# A nanobody against a bacterial sulfur relay protein

A tryptophan sits on a helix at the heart of this site, with a glutamate one turn away on one side and a leucine one turn away on the other. The target is a bacterial sulfur relay protein of the TusE/DsrC/DsvC family, and the binder is a nanobody of 112 residues. All structures here are modelled, and every verdict on binding is a prediction drawn from the modelled interface, not a measurement.

Target sequence: MAIELDGQTIRTNHDGYVLDRDKWTPALAEVLARLDGIELTEEHWQVILYLRDFYKEYGISPNVRVMLKHMREQWGDERVDRDHLYDLFPKGPAFQGTKYAGLPKPHACVDG

Starting nanobody: EVQLVESGGGLVQAGGSLRLSCVASGIITSLLWMAWYRQPPGNERDWVATIYREYLVYADSVKGRFTVSRDNAKNTLYLQMNSLEPEDTATYYCWDRNRRIWGQGTLVTVSS

Backbone model:
Amino acid sequence: MAIELDGQTIRTNHDGYVLDRDKWTPALAEVLARLDGIELTEEHWQVILYLRDFYKEYGISPNVRVMLKHMREQWGDERVDRDHLYDLFPKGPAFQGTKYAGLPKPHACVDG
Amino acid sequence: EVQLVESGGGLVQAGGSLRLSCVASGIITSLLWMAWYRQPPGNERDWVATIYREYLVYADSVKGRFTVSRDNAKNTLYLQMNSLEPEDTATYYCWDRNRRIWGQGTLVTVSS
């Protein structure tokens, strides 16, 4: 798929994952989320930016359990559980989060 | 102990511009994850923009009009506000996400 954004053509695979990660911008994240019917809120951004930071540090994306542990440290325990992440990303926090973060599709041992 | 002090607020005519500053004092290694919020009179505090590492993200209501920047040498976060409208009238706060610290706020009043 090709996305025209800010005078650039940004290409994705058929699942919507960006092919050239160096072309990622916050505006691209918003376009990808809007194609899935999602309006990005502050909490979405905190997850998306955390995923980009984690990938830059470790070269992989965290699974949902690791993601929850980090968000609990940042948001407090009563604000973050598995249901909260799925409310933000209904088709899977790891799948949608990495897609909007412009990261490679995570290896799916269990589809969430 | 870290403190945040906002400045640069004031009375401005619609269509005008202001630049807000948020100076961090105390023992500081970096201003890695900072945000601007605003509280209109009689309303809840609303997210305006976030800077995280090299990433900048904005609420829809301010995109194209507001710009966040950071000067690490001066431990200062900036909010450049252009094309101001009466709806931008609020007390503006900076927020250090990692330290969970709010500034005291600076009042911006936009008159027609």

Numbering runs sequentially along each chain, without an antibody scheme. Target residues are marked as such, and all others belong to the binder.

The tryptophan is the target's W45, and its neighbours are E42 and L49. The binder's framework meets the target's E42 through Y37 and W47, CDR2 runs from the target's P26 to its K56, and CDR1 and CDR3 touch the target's Q46 and Q74, respectively. Each round mutates the working design, the best so far, and is judged against it.

## The binder's loops on the target's helices

Round 1 makes W33F in CDR1, where the tryptophan rests on the target's Q46. The variant ranks lower. It has no reliable pose from which to read contacts, but phenylalanine offers less surface and no hydrogen-bond donor, and either loss could matter.

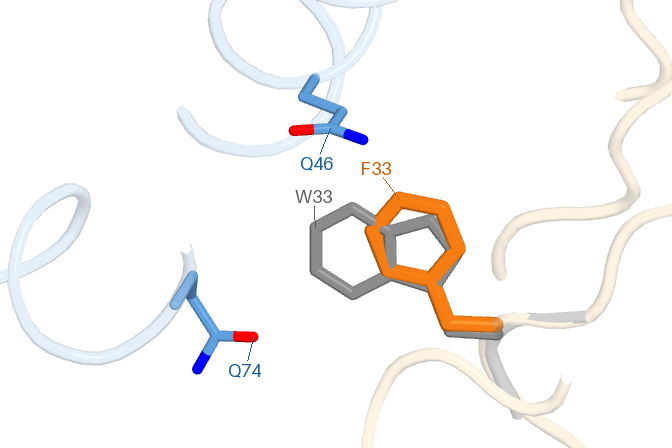
W33F near the target's Q46 and Q74, with the old side chain gray, the new one orange and target residues blue. Throughout, dashed lines are the polar contacts of just the one model drawn; the discussion ignores those that don't recur across predictions.

Round 2 tests V57N in CDR2, replacing a valine that lies against the target's P26 and W45. The mutation is predicted to be deleterious, and the model cannot place the binder confidently. A polar amide is probably a poor partner for those two largely nonpolar rings.

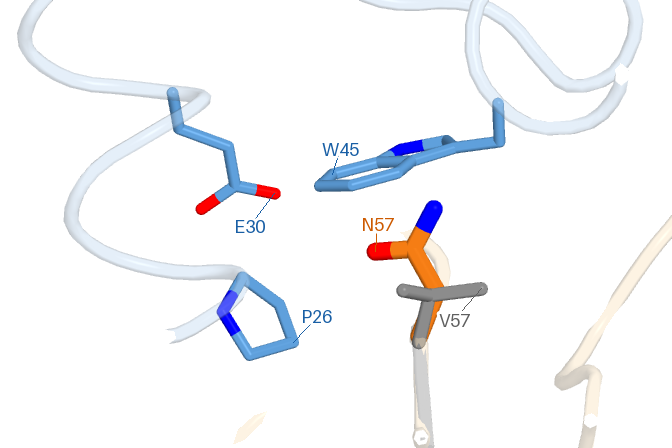
V57N overlaid on the earlier pose, with the target's P26, E30 and W45.

Round 3 pairs Y55A with Y58F. Y55 touches the target's W24, L49 and R52 and hydrogen-bonds to that arginine, while Y58 only grazes the target's E30. The pair ranks lower, with an uncertain pose. Losing the well-connected ring at 55 is the likelier cause, though the mutations are not tested separately.

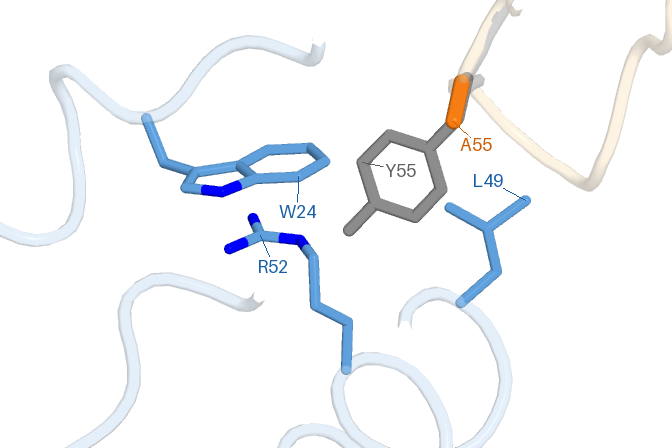
Y55A overlaid on the earlier pose, with the target's W24, L49 and R52.

In round 4, R97H changes a CDR3 arginine that leans on the target's Q74. Histidine ranks lower and yields no dependable placement. It may be too short and polar to reproduce the packing of arginine's long side chain.

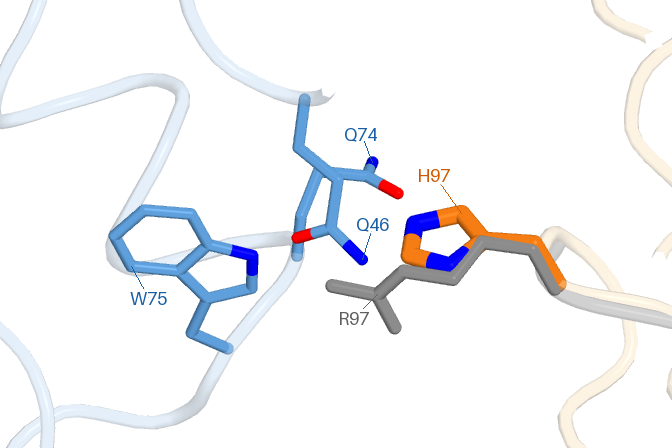
R97H overlaid on the earlier pose, with the target's Q46, Q74 and W75.

Round 5 returns to the valine on the target's P26 and W45 with V57W. The prediction is deleterious, and the pose is unresolved. Tryptophan is hydrophobic, so the likely problem is excess bulk in a space that valine fits.

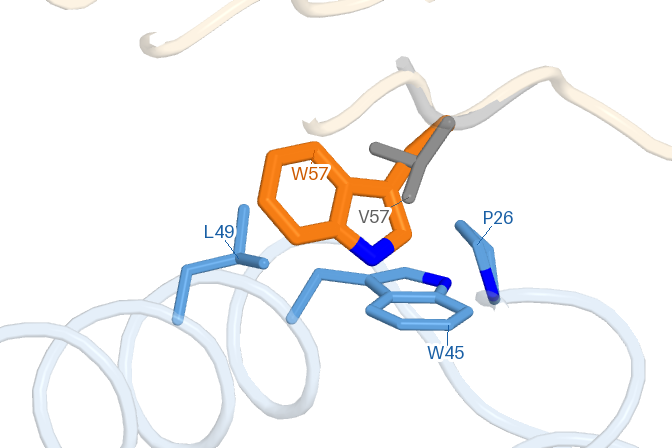
V57W overlaid on the earlier pose, with the target's P26, W45 and L49.

Round 6 combines Y55Q, at the tyrosine on the target's W24, L49 and R52, with R97V, at the arginine on the target's Q74. This design ranks lower and lacks a convincing pose. Glutamine can hydrogen-bond but has no aromatic face, and valine has little reach, so either could be responsible.

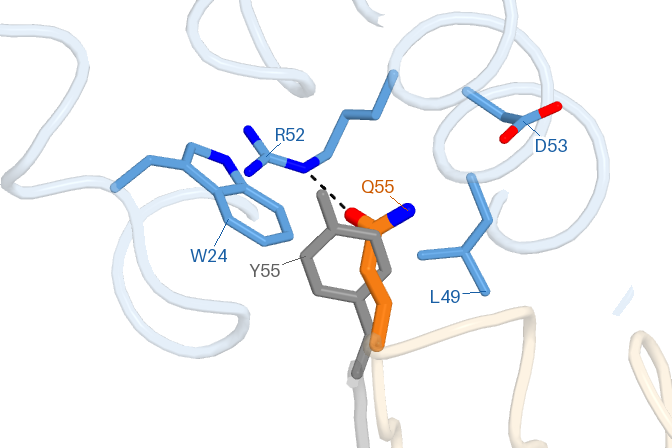
Y55Q with the target's W24, L49, R52 and D53.

Round 7 reverses the charge beside the target's Q74 with R97D. It is predicted to be deleterious, again without a trustworthy model of the complex. Aspartate is short and brings negative charge toward an already acidic site, both plausible drawbacks.

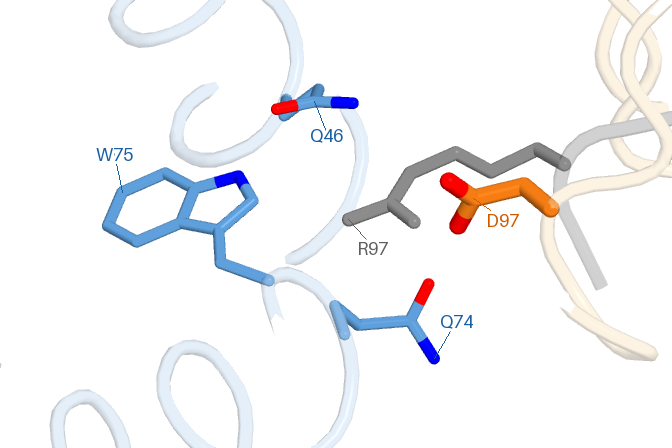
R97D with the target's Q46, Q74 and W75.

Round 8 replaces the same arginine, on the target's Q74, through R97Y. The mutation is predicted to be neutral, so the starting sequence remains the working design. The tyrosine touches both Q46 and Q74 of the target, and the pose shifts. W33 picks up the target's L49 as Y55 loses it, Y52 gains a hydrogen bond to the backbone of the target's D53, and R53 nears the target's like-charged K56. These changes may cancel, and position 97 apparently does not require a positive charge.

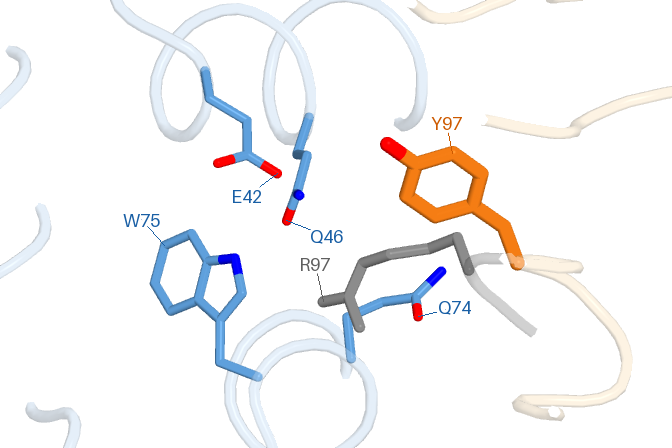
R97Y with the target's E42, Q46, Q74 and W75.

Round 9 joins Y55A to Y58H, altering both the ring on the target's W24, L49 and R52 and the one that brushes the target's E30. The result ranks lower, and its placement is unclear. Every variant lacking Y55 has fallen behind, which suggests that the ring matters, although each carries a second mutation.

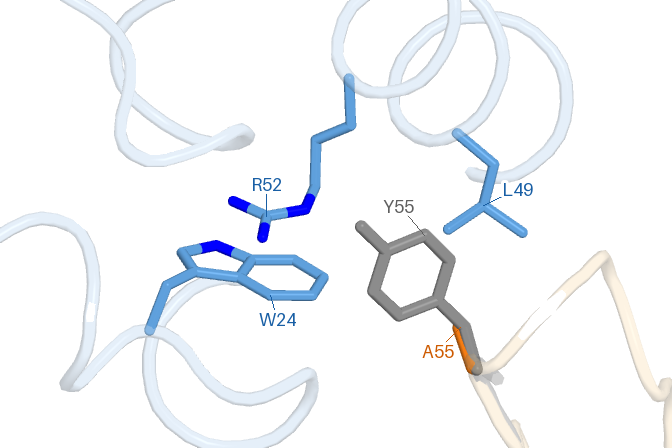
Y55A overlaid on the earlier pose, beside the target's W24, L49 and R52.

Round 10 brings together V57I, on the target's P26 and W45, and R97L, on the target's Q74. The pair ranks higher and becomes the working design. I57 keeps valine's partners, while L97 touches the target's Q46 as well as its Q74. In the shifted pose, W33 hydrogen-bonds to the target's E42 and meets its L49, and D60 forms a salt bridge with the target's R34. Medium-sized hydrophobic side chains may let the surfaces settle together, but neither mutation can take the credit alone.

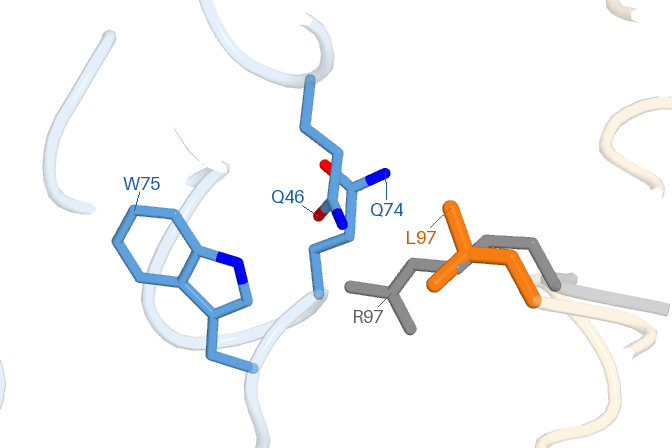
R97L with the target's Q46, Q74 and W75.

## CDR2 at the target's L49 and D53

Round 11 makes Y52P. This tyrosine lies against the target's L49 and D53 and hydrogen-bonds to the aspartate. The variant ranks far lower, with no credible pose. Proline removes both the aromatic ring and the hydroxyl, and it may also distort the loop.

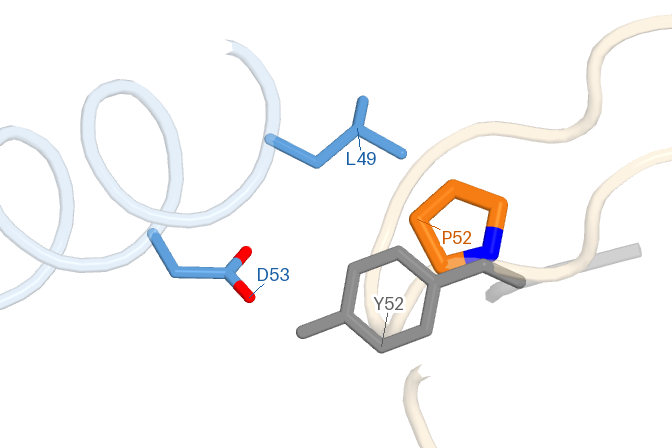
Y52P with the target's L49 and D53.

Round 12 applies Y52N and R53F, replacing that tyrosine and the arginine that forms a salt bridge with the target's D53. Together they are predicted to be strongly deleterious, and the binder cannot be placed reliably. Asparagine lacks tyrosine's reach and phenylalanine has no charge, so the aspartate probably loses both partners.

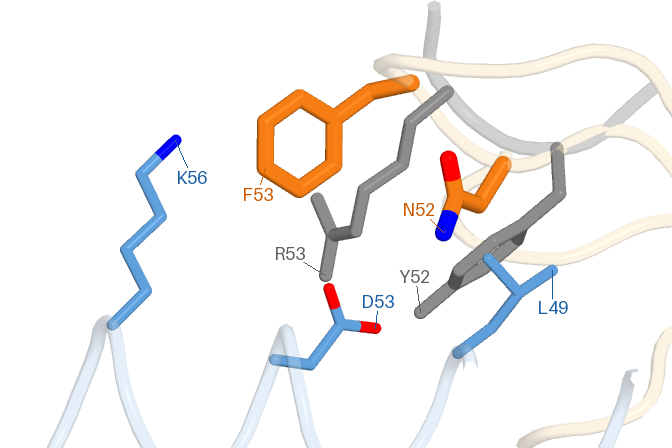
Y52N and R53F with the target's L49, D53 and K56.

Round 13 couples Y52K, at the tyrosine on the target's L49 and D53, with L56F, at a leucine in marginal contact with the target's P26. This design ranks much lower and has no well-defined pose. Lysine could in principle pair with the aspartate, so charge alone seems a poor substitute for the ring, though L56F may contribute.

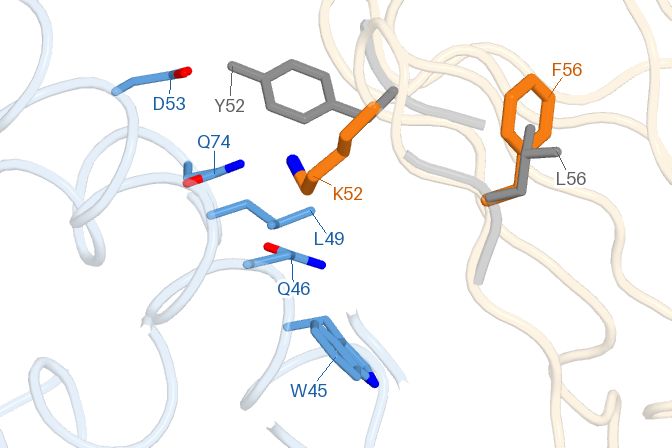
Y52K and L56F overlaid on the earlier pose, with the target's W45, Q46, L49, D53 and Q74.

## CDR1 and the helix bearing the target's E42

Round 14 introduces S30D at a serine with no lasting target contact. The mutation is predicted to be beneficial and enters the working design. The aspartate makes no lasting contact either. Elsewhere, W33 gains the target's Y50 but loses its Q46 contact and the hydrogen bond to its E42. R53 meets the target's K56, and Y55 trades the target's L49 for its P26. These contacts do not explain the gain, which may be an indirect effect on the loop.

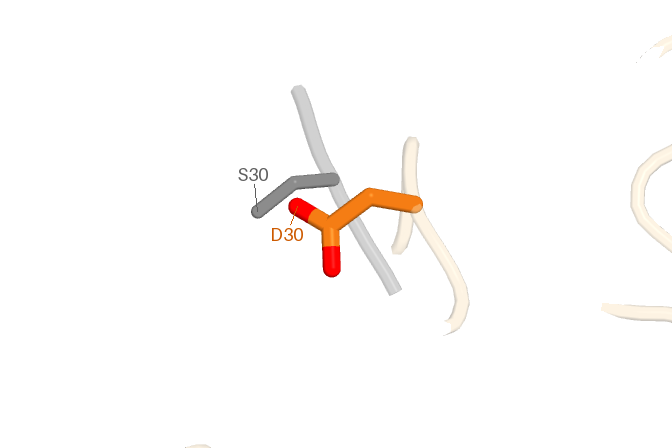
S30D, with the old binder overlaid on the new pose and no target residue near enough to draw.

Round 15 combines L31N and W33Y. L31 has no persistent target contact, and W33 now lies on the target's L49 and Y50. The pair ranks higher and is carried forward. N31 remains without a steady partner, while Y33 packs against the target's E42 and Q46 and hydrogen-bonds to the glutamate. Y55 and I57 both pick up the target's L49, and Y55 hydrogen-bonds to the target's R52. R53, L97 and R100 lose their packing on the target's K56, Q46 and E73, respectively.

Tyrosine's hydroxyl suits a carboxylate, which could explain the contrast with phenylalanine in round 1. However, the surrounding sequence differs, and L31N may share the credit.

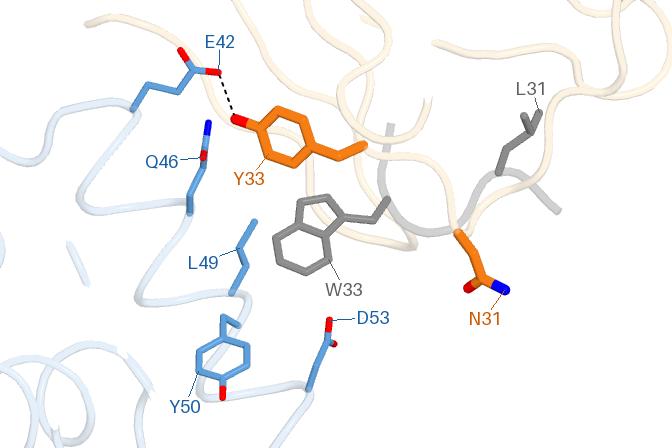
W33Y and L31N with the target's E42, Q46, L49, Y50 and D53.

Round 16 tests Y33H and I57T, changing the tyrosine on the target's E42 and Q46 and the isoleucine on the target's W45 and L49. The prediction is strongly deleterious, and no firm pose emerges. Histidine may fall short of the glutamate, while threonine puts a hydroxyl on a hydrophobic patch. Their separate effects are unknown.

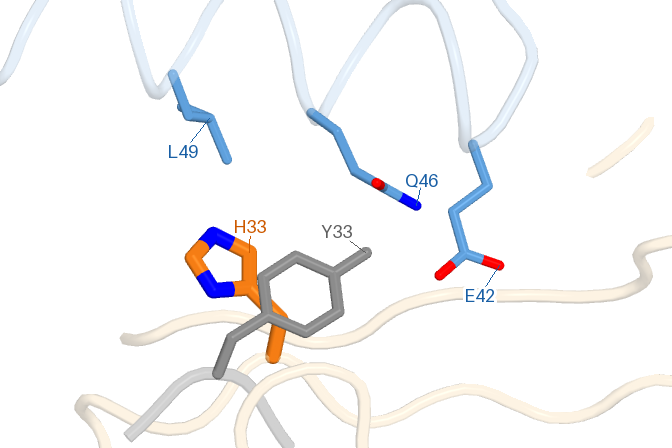
Y33H with the target's E42, Q46 and L49.

## The whole interface

The best design comes from round 15 and carries S30D, L31N, W33Y, V57I and R97L. It ranks far higher than the start, and its predicted interface is moderately confident.

Final nanobody: EVQLVESGGGLVQAGGSLRLSCVASGIITDNLYMAWYRQPPGNERDWVATIYREYLIYADSVKGRFTVSRDNAKNTLYLQMNSLEPEDTATYYCWDLNRRIWGQGTLVTVSS

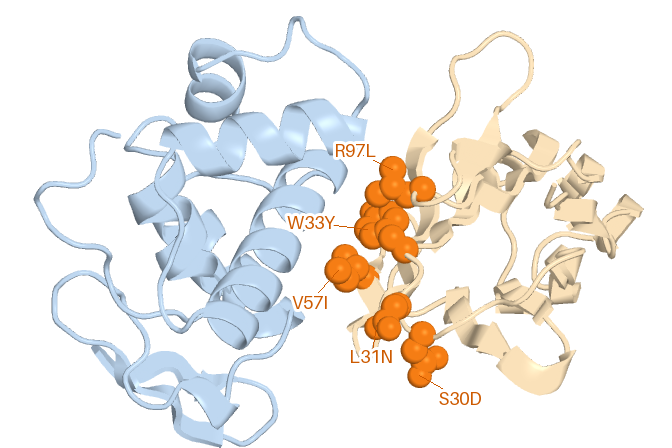
The final complex, with the target pale blue, the binder pale orange and side chains that differ from the start as orange spheres.

The predictions favor a hydrophobic centre flanked by tyrosines that both pack and hydrogen-bond. Position 57 suits a medium-sized nonpolar side chain, such as isoleucine, against the target's W45 and L49. Y52 and Y55 also cover that leucine while bonding to the target's D53 and R52, respectively. Y33 and Y37 hydrogen-bond to the target's E42, with W47 packed alongside, though positions 37 and 47 are never varied.

At the edges, position 97 accepts leucine or tyrosine against the target's Q74, and R100 bonds to the backbone of the target's E73. R53, D60 and K63 form salt bridges with the target's D53, R34 and E30, respectively, although each also lies near a like charge. Away from direct contact, the predictions favor aspartate at 30, and asparagine at 31 in combination with Y33.

They argue most strongly against replacing Y52. They also disfavor polar or very bulky residues at 57, short polar ones at 97 and phenylalanine at 33. With less certainty, because those mutations come in pairs, they discourage histidine at 33 and losing the ring at 55.